Side-chain requirements of a minibinder against GNAT10

This site on the chloroplastic GCN5-related N-acetyltransferase 10 (GNAT10) of Arabidopsis thaliana asks a binder to satisfy two kinds of chemistry at once. A surface rich in phenylalanine and other nonpolar residues adjoins a region of charged and hydrogen-bonding groups, which need partners if they are to be buried. All structures and effects described here were predicted, and none rests on a binding measurement.

Target sequence: CASTESLTSLTQNNAAEIELKYLVSQHGWDVRRLNRDDEDEIRRVSLVQAEAFHIPLALFDDFFFMFFQAEVLSALLYKLKNSPPDRYACLVAEQTSETETLSSSSVVGVVDVTAQTESSVLRYFPGVEEYLYVSGLAVSKSQRRKKMASTLLKACDVLCYLWGFKLLALRAYEDDAAARNLYSNAGYSVVETDPLWTSTWIGRKRRVLMSKRFS

Starting design, an 86-residue minibinder: DPEAQALAWEALRLLGTGEVDNALEKLDEAIKINPENAQVYMRYGLIIMMKGRHDEAVRAVERAVEVAPTDPLAKIALEIAKLLKE

This is the structural model for those sequences.
Amino acid sequence: CASTESLTSLTQNNAAEIELKYLVSQHGWDVRRLNRDDEDEIRRVSLVQAEAFHIPLALFDDFFFMFFQAEVLSALLYKLKNSPPDRYACLVAEQTSETETLSSSSVVGVVDVTAQTESSVLRYFPGVEEYLYVSGLAVSKSQRRKKMASTLLKACDVLCYLWGFKLLALRAYEDDAAARNLYSNAGYSVVETDPLWTSTWIGRKRRVLMSKRFS
Amino acid sequence: DPEAQALAWEALRLLGTGEVDNALEKLDEAIKINPENAQVYMRYGLIIMMKGRHDEAVRAVERAVEVAPTDPLAKIALEIAKLLKE
């Protein structure tokens, strides 16, 4: 690769290939982009996310879970419809050797990747104009998630490279040691912890901003 | 209002990806732009209810009922919020 033209062409070609192939295949897990034309898969993704992020209520939990999942599904559909394909991806994980088809029933893990320009992150990275934000990492309760989450995070690295970004960022709750260890093992480093007063100011739990840089 | 609606949809995506506090921030912004949107107040109330802040949830859903007094979902949500508060 000797010119800017070559790099640009390679990047565009790899993006097209990613839409047709798995981004990462490791440890029995295949990760690819969500098929936006597969309604069953979209619904399955919303269920995996709703199960992961629902905060159970003492009463009426079944009702609120149904409502919560419907809202998650609606938001996912909106995001898919209104996001450029090179600035947003919902990545899905499925088991390699037992995949019958690329059907919605095979998706057991998900993560979102979104291009962002938020000053709350960029202030720590002079010279960086935009970054990829990783969010919504979730694994189905019925599946062991030993290496699935790390494979999903590696797929984020691949997408970061293919889209030409130099920075991945995410936030984890300060009190979620398992998530912080997962991200640290994936090469993310702590950048900043939310100020103490923000958690007492508006009832928010404190979060840790973590990042992964690429040269 | 397209700007307020976009913020409300962003809030729901943030909620669905575990960014609960950021979702509340976006809903606060949407309320400032359009304080007459019952769905925004109901979504705010849902999130607050899930966090166990029952007094605040009742107030948010009451606002949704005030804005849309004929919406049966808002009225049901208010009764549930009151029961959870007790």
């Amino acid at each position: 690769c000797a010119s800017t033209e070559s790099l640009t062409s390679l990047t565009q070609n790899n993006a097209a290939e990613i839409e047709l192939k798995y981004l990462v295949s490791q440890h029995g897990w295949d990760v690819r982009r969500l098929n936006r034309d597969d309604e069953d898969e979209i619904r399955r993704v919303s269920l995996v996310q709703a199960e992961a992020f629902h905060i159970p209520l003492a009463l009426f939990d079944d009702f609120f879970f149904m409502f919560f999942q419907a809202e998650v599904l609606s938001a996912l559909l909106y995001k898919l419809k209104n996001s450029p394909p090179d600035r947003y991806a919902c990545l899905v994980a499925e088991q390699t050797s037992e995949t019958e088809t690329l059907s919605s029933s095979s998706v057991v893990g998900v993560v979102d990747v979104t291009a962002q320009t938020e000053s709350s992150v960029l202030r720590y990275f002079p010279g960086v104009e935009e970054y990829l934000y990783v969010s919504g990492l979730a694994v189905s309760k019925s599946q062991r998630r030993k290496k699935m989450a790390s494979t999903l995070l590696k797929a984020c690295d691949v997408l970061c490279y293919l889209w030409g970004f130099k920075l991945l960022a995410l936030r984890a709750y300060e009190d979620d040691a398992a998530a912080r260890n997962l991200y640290s093992n994936a090469g993310y480093s702590v950048v900043e912890t939310d100020p103490l007063w923000t958690s007492t100011w508006i009832g928010r739990k404190r979060r840790v901003l973590m990042s992964k840089r690429f040269s | 209002d397209p700007e307020a609606q976009a913020l409300a949809w962003e809030a729901l995506r943030l909620l669905g990806t575990g960014e609960v506090d950021n979702a509340l921030e976006k809903l606060d912004e949407a309320i400032k732009i359009n304080p007459e949107n019952a769905q925004v107040y109901m979504r705010y109330g849902l999130i607050i209810m899930m966090k166990g802040r029952h007094d605040e949830a009742v107030r948010a859903v009451e606002r949704a009922v005030e804005v849309a007094p004929t919406d049966p979902l808002a009225k049901i949500a208010l009764e549930i919020a009151k029961l959870l508060k007790e």

In the starting model, binder helices 3 and 5 covered the nonpolar surface, including target F60, F63, F64, F67 and F68. Helix 1 lay along target E71 to Y78, while binder E19 and E25 formed salt bridges with target R207 and R204, respectively. Each variant was made from the best design so far and compared with it.

V to G at position 20 left the design about as good a binder in the prediction. In helix 2, the valine had only grazed target Y173, and glycine did the same. Small contacts came and went elsewhere, but the valine side chain apparently contributed little. The mutation was not kept.

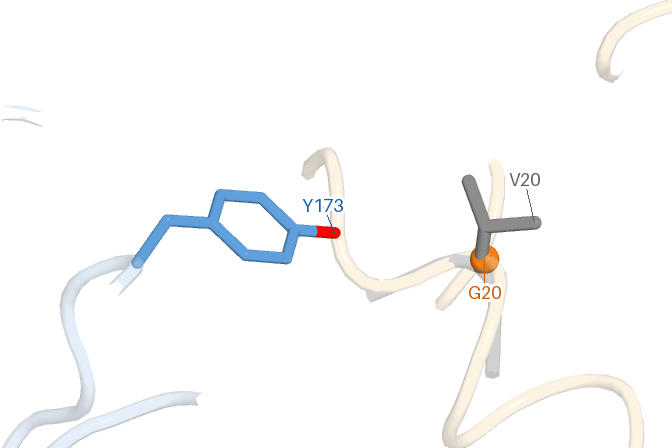
V to G at binder position 20 near target Y173, with the old side chain in gray, the new residue in orange and the target in blue. Throughout, dashed lines are the polar contacts of just the one model drawn; a bond that most other predictions lack is treated as absent in the text.

With L to I at position 73 installed, the binder was predicted to be roughly equivalent. The leucine, in helix 5, had no steady target contact, whereas isoleucine rested against target F67. Binder L46 lost its own contact with F67, so one may simply have replaced the other. Leucine was retained.

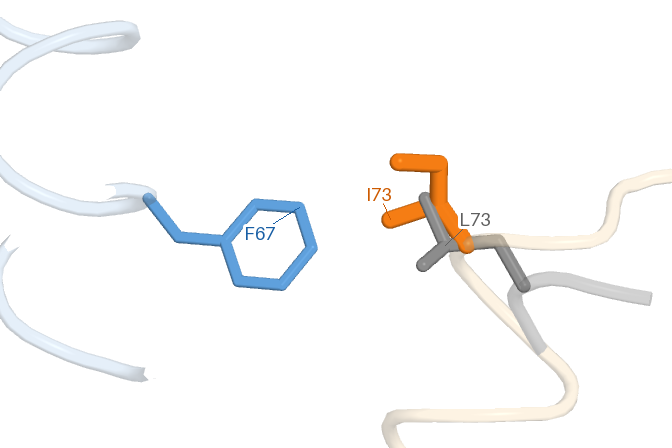
L to I at binder position 73, shown with target F67.

Under V to F at position 20, predicted binding was far better. Where valine had merely brushed target Y173, phenylalanine packed against target F53 and F68. The larger ring probably reached nonpolar surface that neither valine nor glycine could cover, although helix 1 contacts also rearranged. This variant became the best design so far.

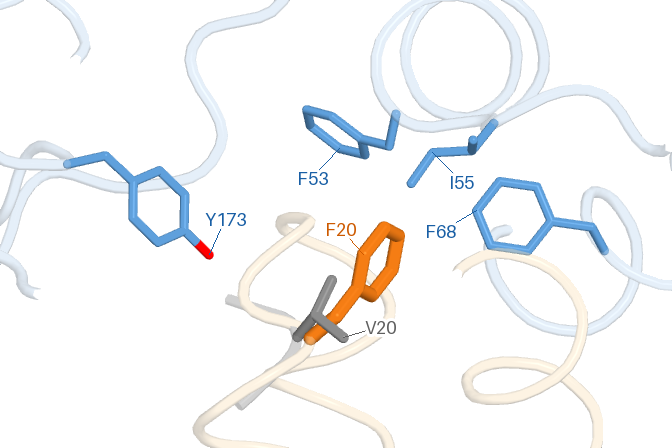
V to F at binder position 20, shown with target F53, I55, F68 and Y173.

Edited by T to N at position 17, the binder was expected to bind less strongly. The threonine, at the end of helix 1, had fitted against target D112, S135 and G136. Asparagine kept the latter two contacts and formed hydrogen bonds to target K79 and S135, but lost D112. The new bonds may not have repaid the cost of removing water from an amide and giving up threonine's compact fit. T17 stayed.

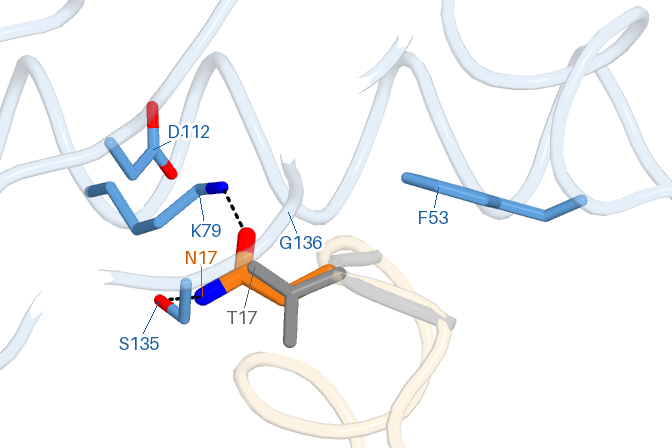
T to N at binder position 17, shown with target F53, K79, D112, S135 and G136.

N to Q at position 22 gave far weaker computed binding than the best design so far. From helix 2, asparagine had hydrogen-bonded to target R204 and R207. Glutamine, one methylene longer, bonded to target Y133 instead. The binder shifted on the target, and its F20 lost contact with target F53, suggesting that the arginine contacts helped to position the wider interface. The mutation was discarded.

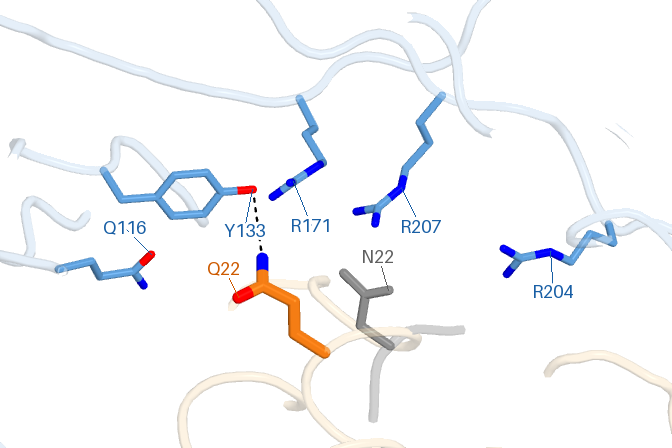
N to Q at binder position 22, shown with target Q116, Y133, R171, R204 and R207.

F to L at position 20 left predicted affinity about the same. Leucine only skimmed target F53, I55 and F68, where the ring had packed against both phenylalanines, but binder L15 gained a contact with target V72, and binder L24 and E25 with target I202. These gains may have offset the looser fit. An aromatic ring did not appear essential, but F20 was retained.

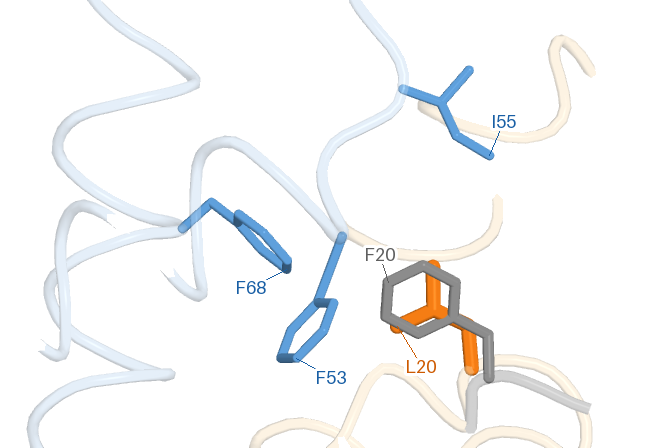
F to L at binder position 20, shown with target F53, I55 and F68.

With N to E at position 22 installed, the design was modelled as a superior binder. Hydrogen bonds to target R204 and R207 gave way to salt bridges with both, along with packing against R207. Glutamate is nearly the same size as the glutamine that had fared so poorly, which pointed to its negative charge as the source of the gain. E22 was carried forward with F20.

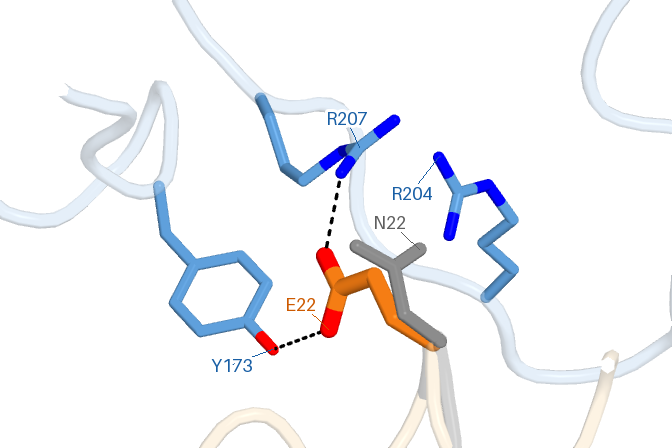
N to E at binder position 22, shown with target Y173, R204 and R207.

Under V to K at position 61, computed binding was worse. Neither residue at this helix 4 position made steady contact with the target. However, binder M42 and L46 came away from target F67, and binder E22 lost its salt bridge to target R204. The charged lysine may have unsettled nonpolar packing indirectly, and it was not kept.

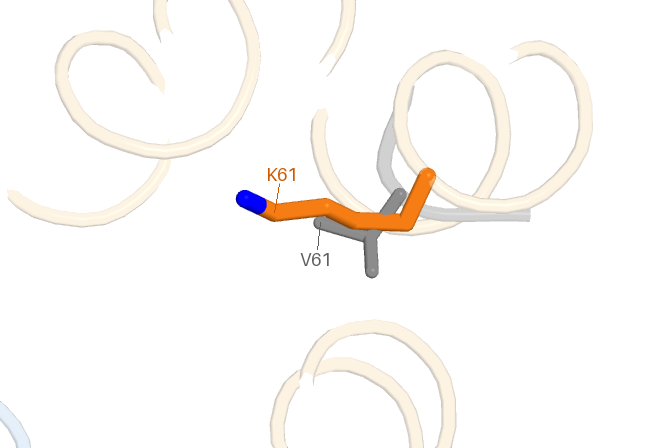
V to K at binder position 61, with no target residue close enough to be drawn.

After mutation of G to Y at position 16, the binder was expected to bind far less strongly. The helix 1 glycine had sat in light contact with target Q49, F53, V72 and A75. The tyrosine variant could not be placed reliably on the target, so its contacts were unknown. Most plausibly, this close approach left no room for a bulky ring. Glycine was retained.

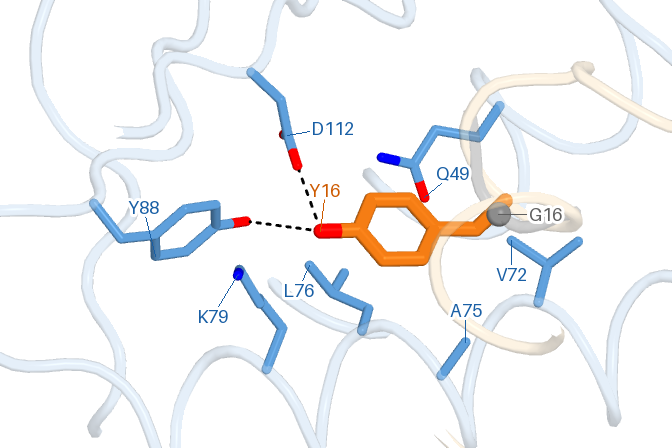
G to Y at binder position 16, shown with target Q49, V72, A75, L76, K79, Y88 and D112.

V to M at position 61 was predicted to bind about as strongly as the best design so far. Like valine, methionine made no lasting target contact. Binder E25 and D28 picked up contacts with target W201 without evident benefit, and the mutation was not adopted.

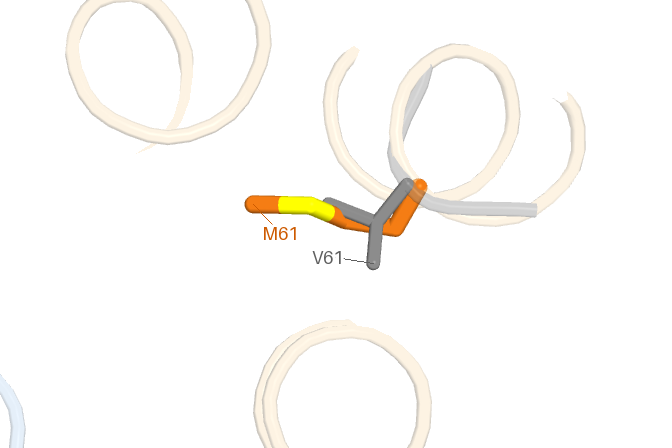
V to M at binder position 61, with no target residue near enough to be shown.

V to F at position 61 made the design a stronger predicted binder. Phenylalanine packed against target F64 and F67, whereas valine, lysine and methionine had all failed to engage the target. Its broad, rigid ring probably bridged the gap to this aromatic cluster, even though binder L46 and M50 gave up contacts with F64. F61 joined F20 and E22 in the best design so far.

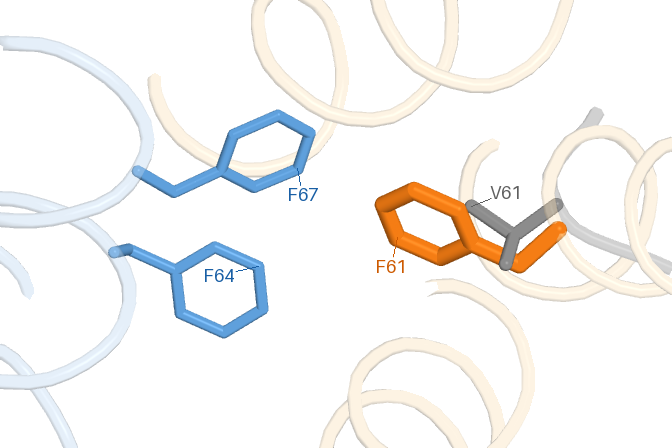
V to F at binder position 61, shown with target F64 and F67.

With L to Q at position 12 installed, the binder was computed to be slightly inferior. Leucine, in helix 1, had lain against target E71, S74 and A75. Glutamine still packed against S74 and A75 and hydrogen-bonded to E71 and S74, while binder L15 lost contact with E71. That loss, or the cost of burying an amide, may have narrowly outweighed the new bonds. L12 stayed.

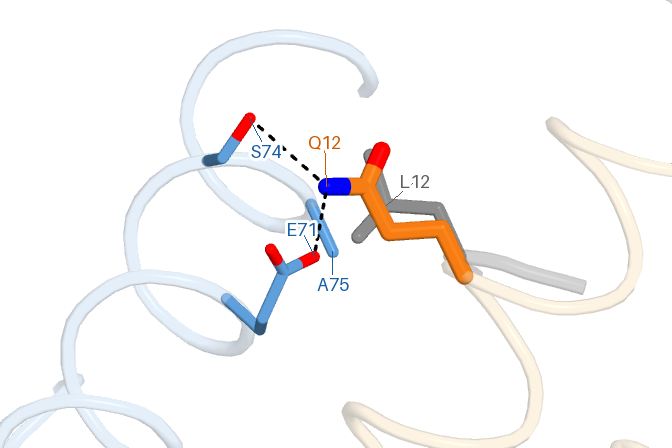
L to Q at binder position 12, shown with target E71, S74 and A75.

Under L to F at position 83, predicted binding was essentially unaffected. Both side chains, in helix 5, rested on target F60, and the ring found no additional partner. Leucine apparently sufficed and was kept.

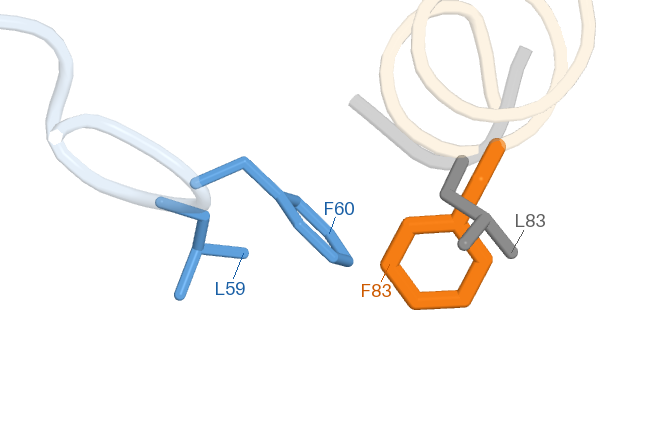
L to F at binder position 83, shown with target L59 and F60.

Edited by L to H at position 12, the binder was expected to bind about as strongly as before. Histidine preserved leucine's packing against target S74 and A75 and formed hydrogen bonds to S74 and to both the side chain and backbone of target E71. Elsewhere, binder E10 and E22 came near the like charges of target E118 and D194, respectively. As with glutamine, extra hydrogen bonds brought no net gain, and the mutation was not kept.

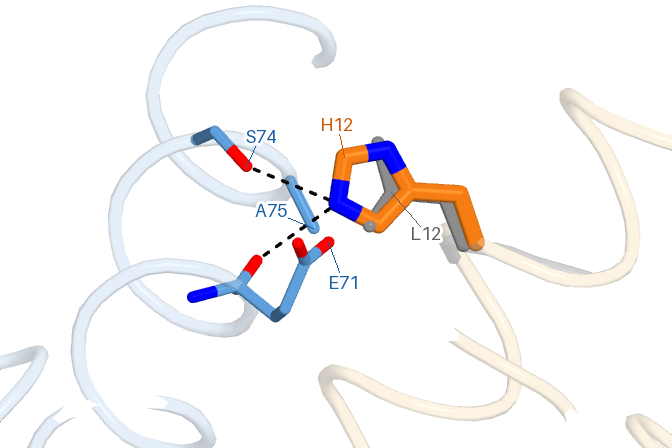
L to H at binder position 12, shown with target E71, S74 and A75.

The best design overall combined V to F at position 20, N to E at position 22 and V to F at position 61. It was predicted to bind far better than the starting design, and its interface was modelled with confidence.

Final sequence: DPEAQALAWEALRLLGTGEFDEALEKLDEAIKINPENAQVYMRYGLIIMMKGRHDEAVRAFERAVEVAPTDPLAKIALEIAKLLKE

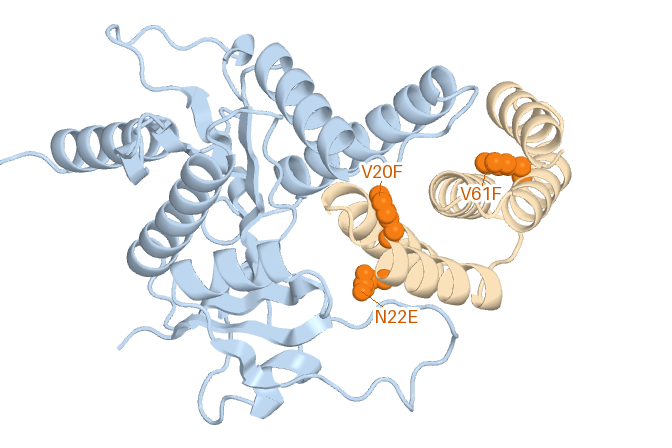
The final complex, with the target in pale blue, the binder in pale orange and the side chains that differ from the start as orange spheres.

The predictions favored nonpolar side chains that reached the target's aromatic clusters: phenylalanine or leucine at binder position 20, facing target F53, I55 and F68, and phenylalanine at position 61, facing target F64 and F67. Binder L46, M49, M50, I80, L83 and L84 also covered this nonpolar surface, although nonpolar swaps at positions 73 and 83 added nothing. Opposite target R204 and R207, the predictions preferred glutamate at position 22, flanked by binder E19 and E25. In helix 1 they supported keeping glycine at 16, threonine at 17 and leucine or histidine at 12. They argued against a bulky ring at 16, glutamine at 22 and lysine at 61, and against trading a snug fit for an amide's hydrogen bonds at 17 or, more mildly, at 12.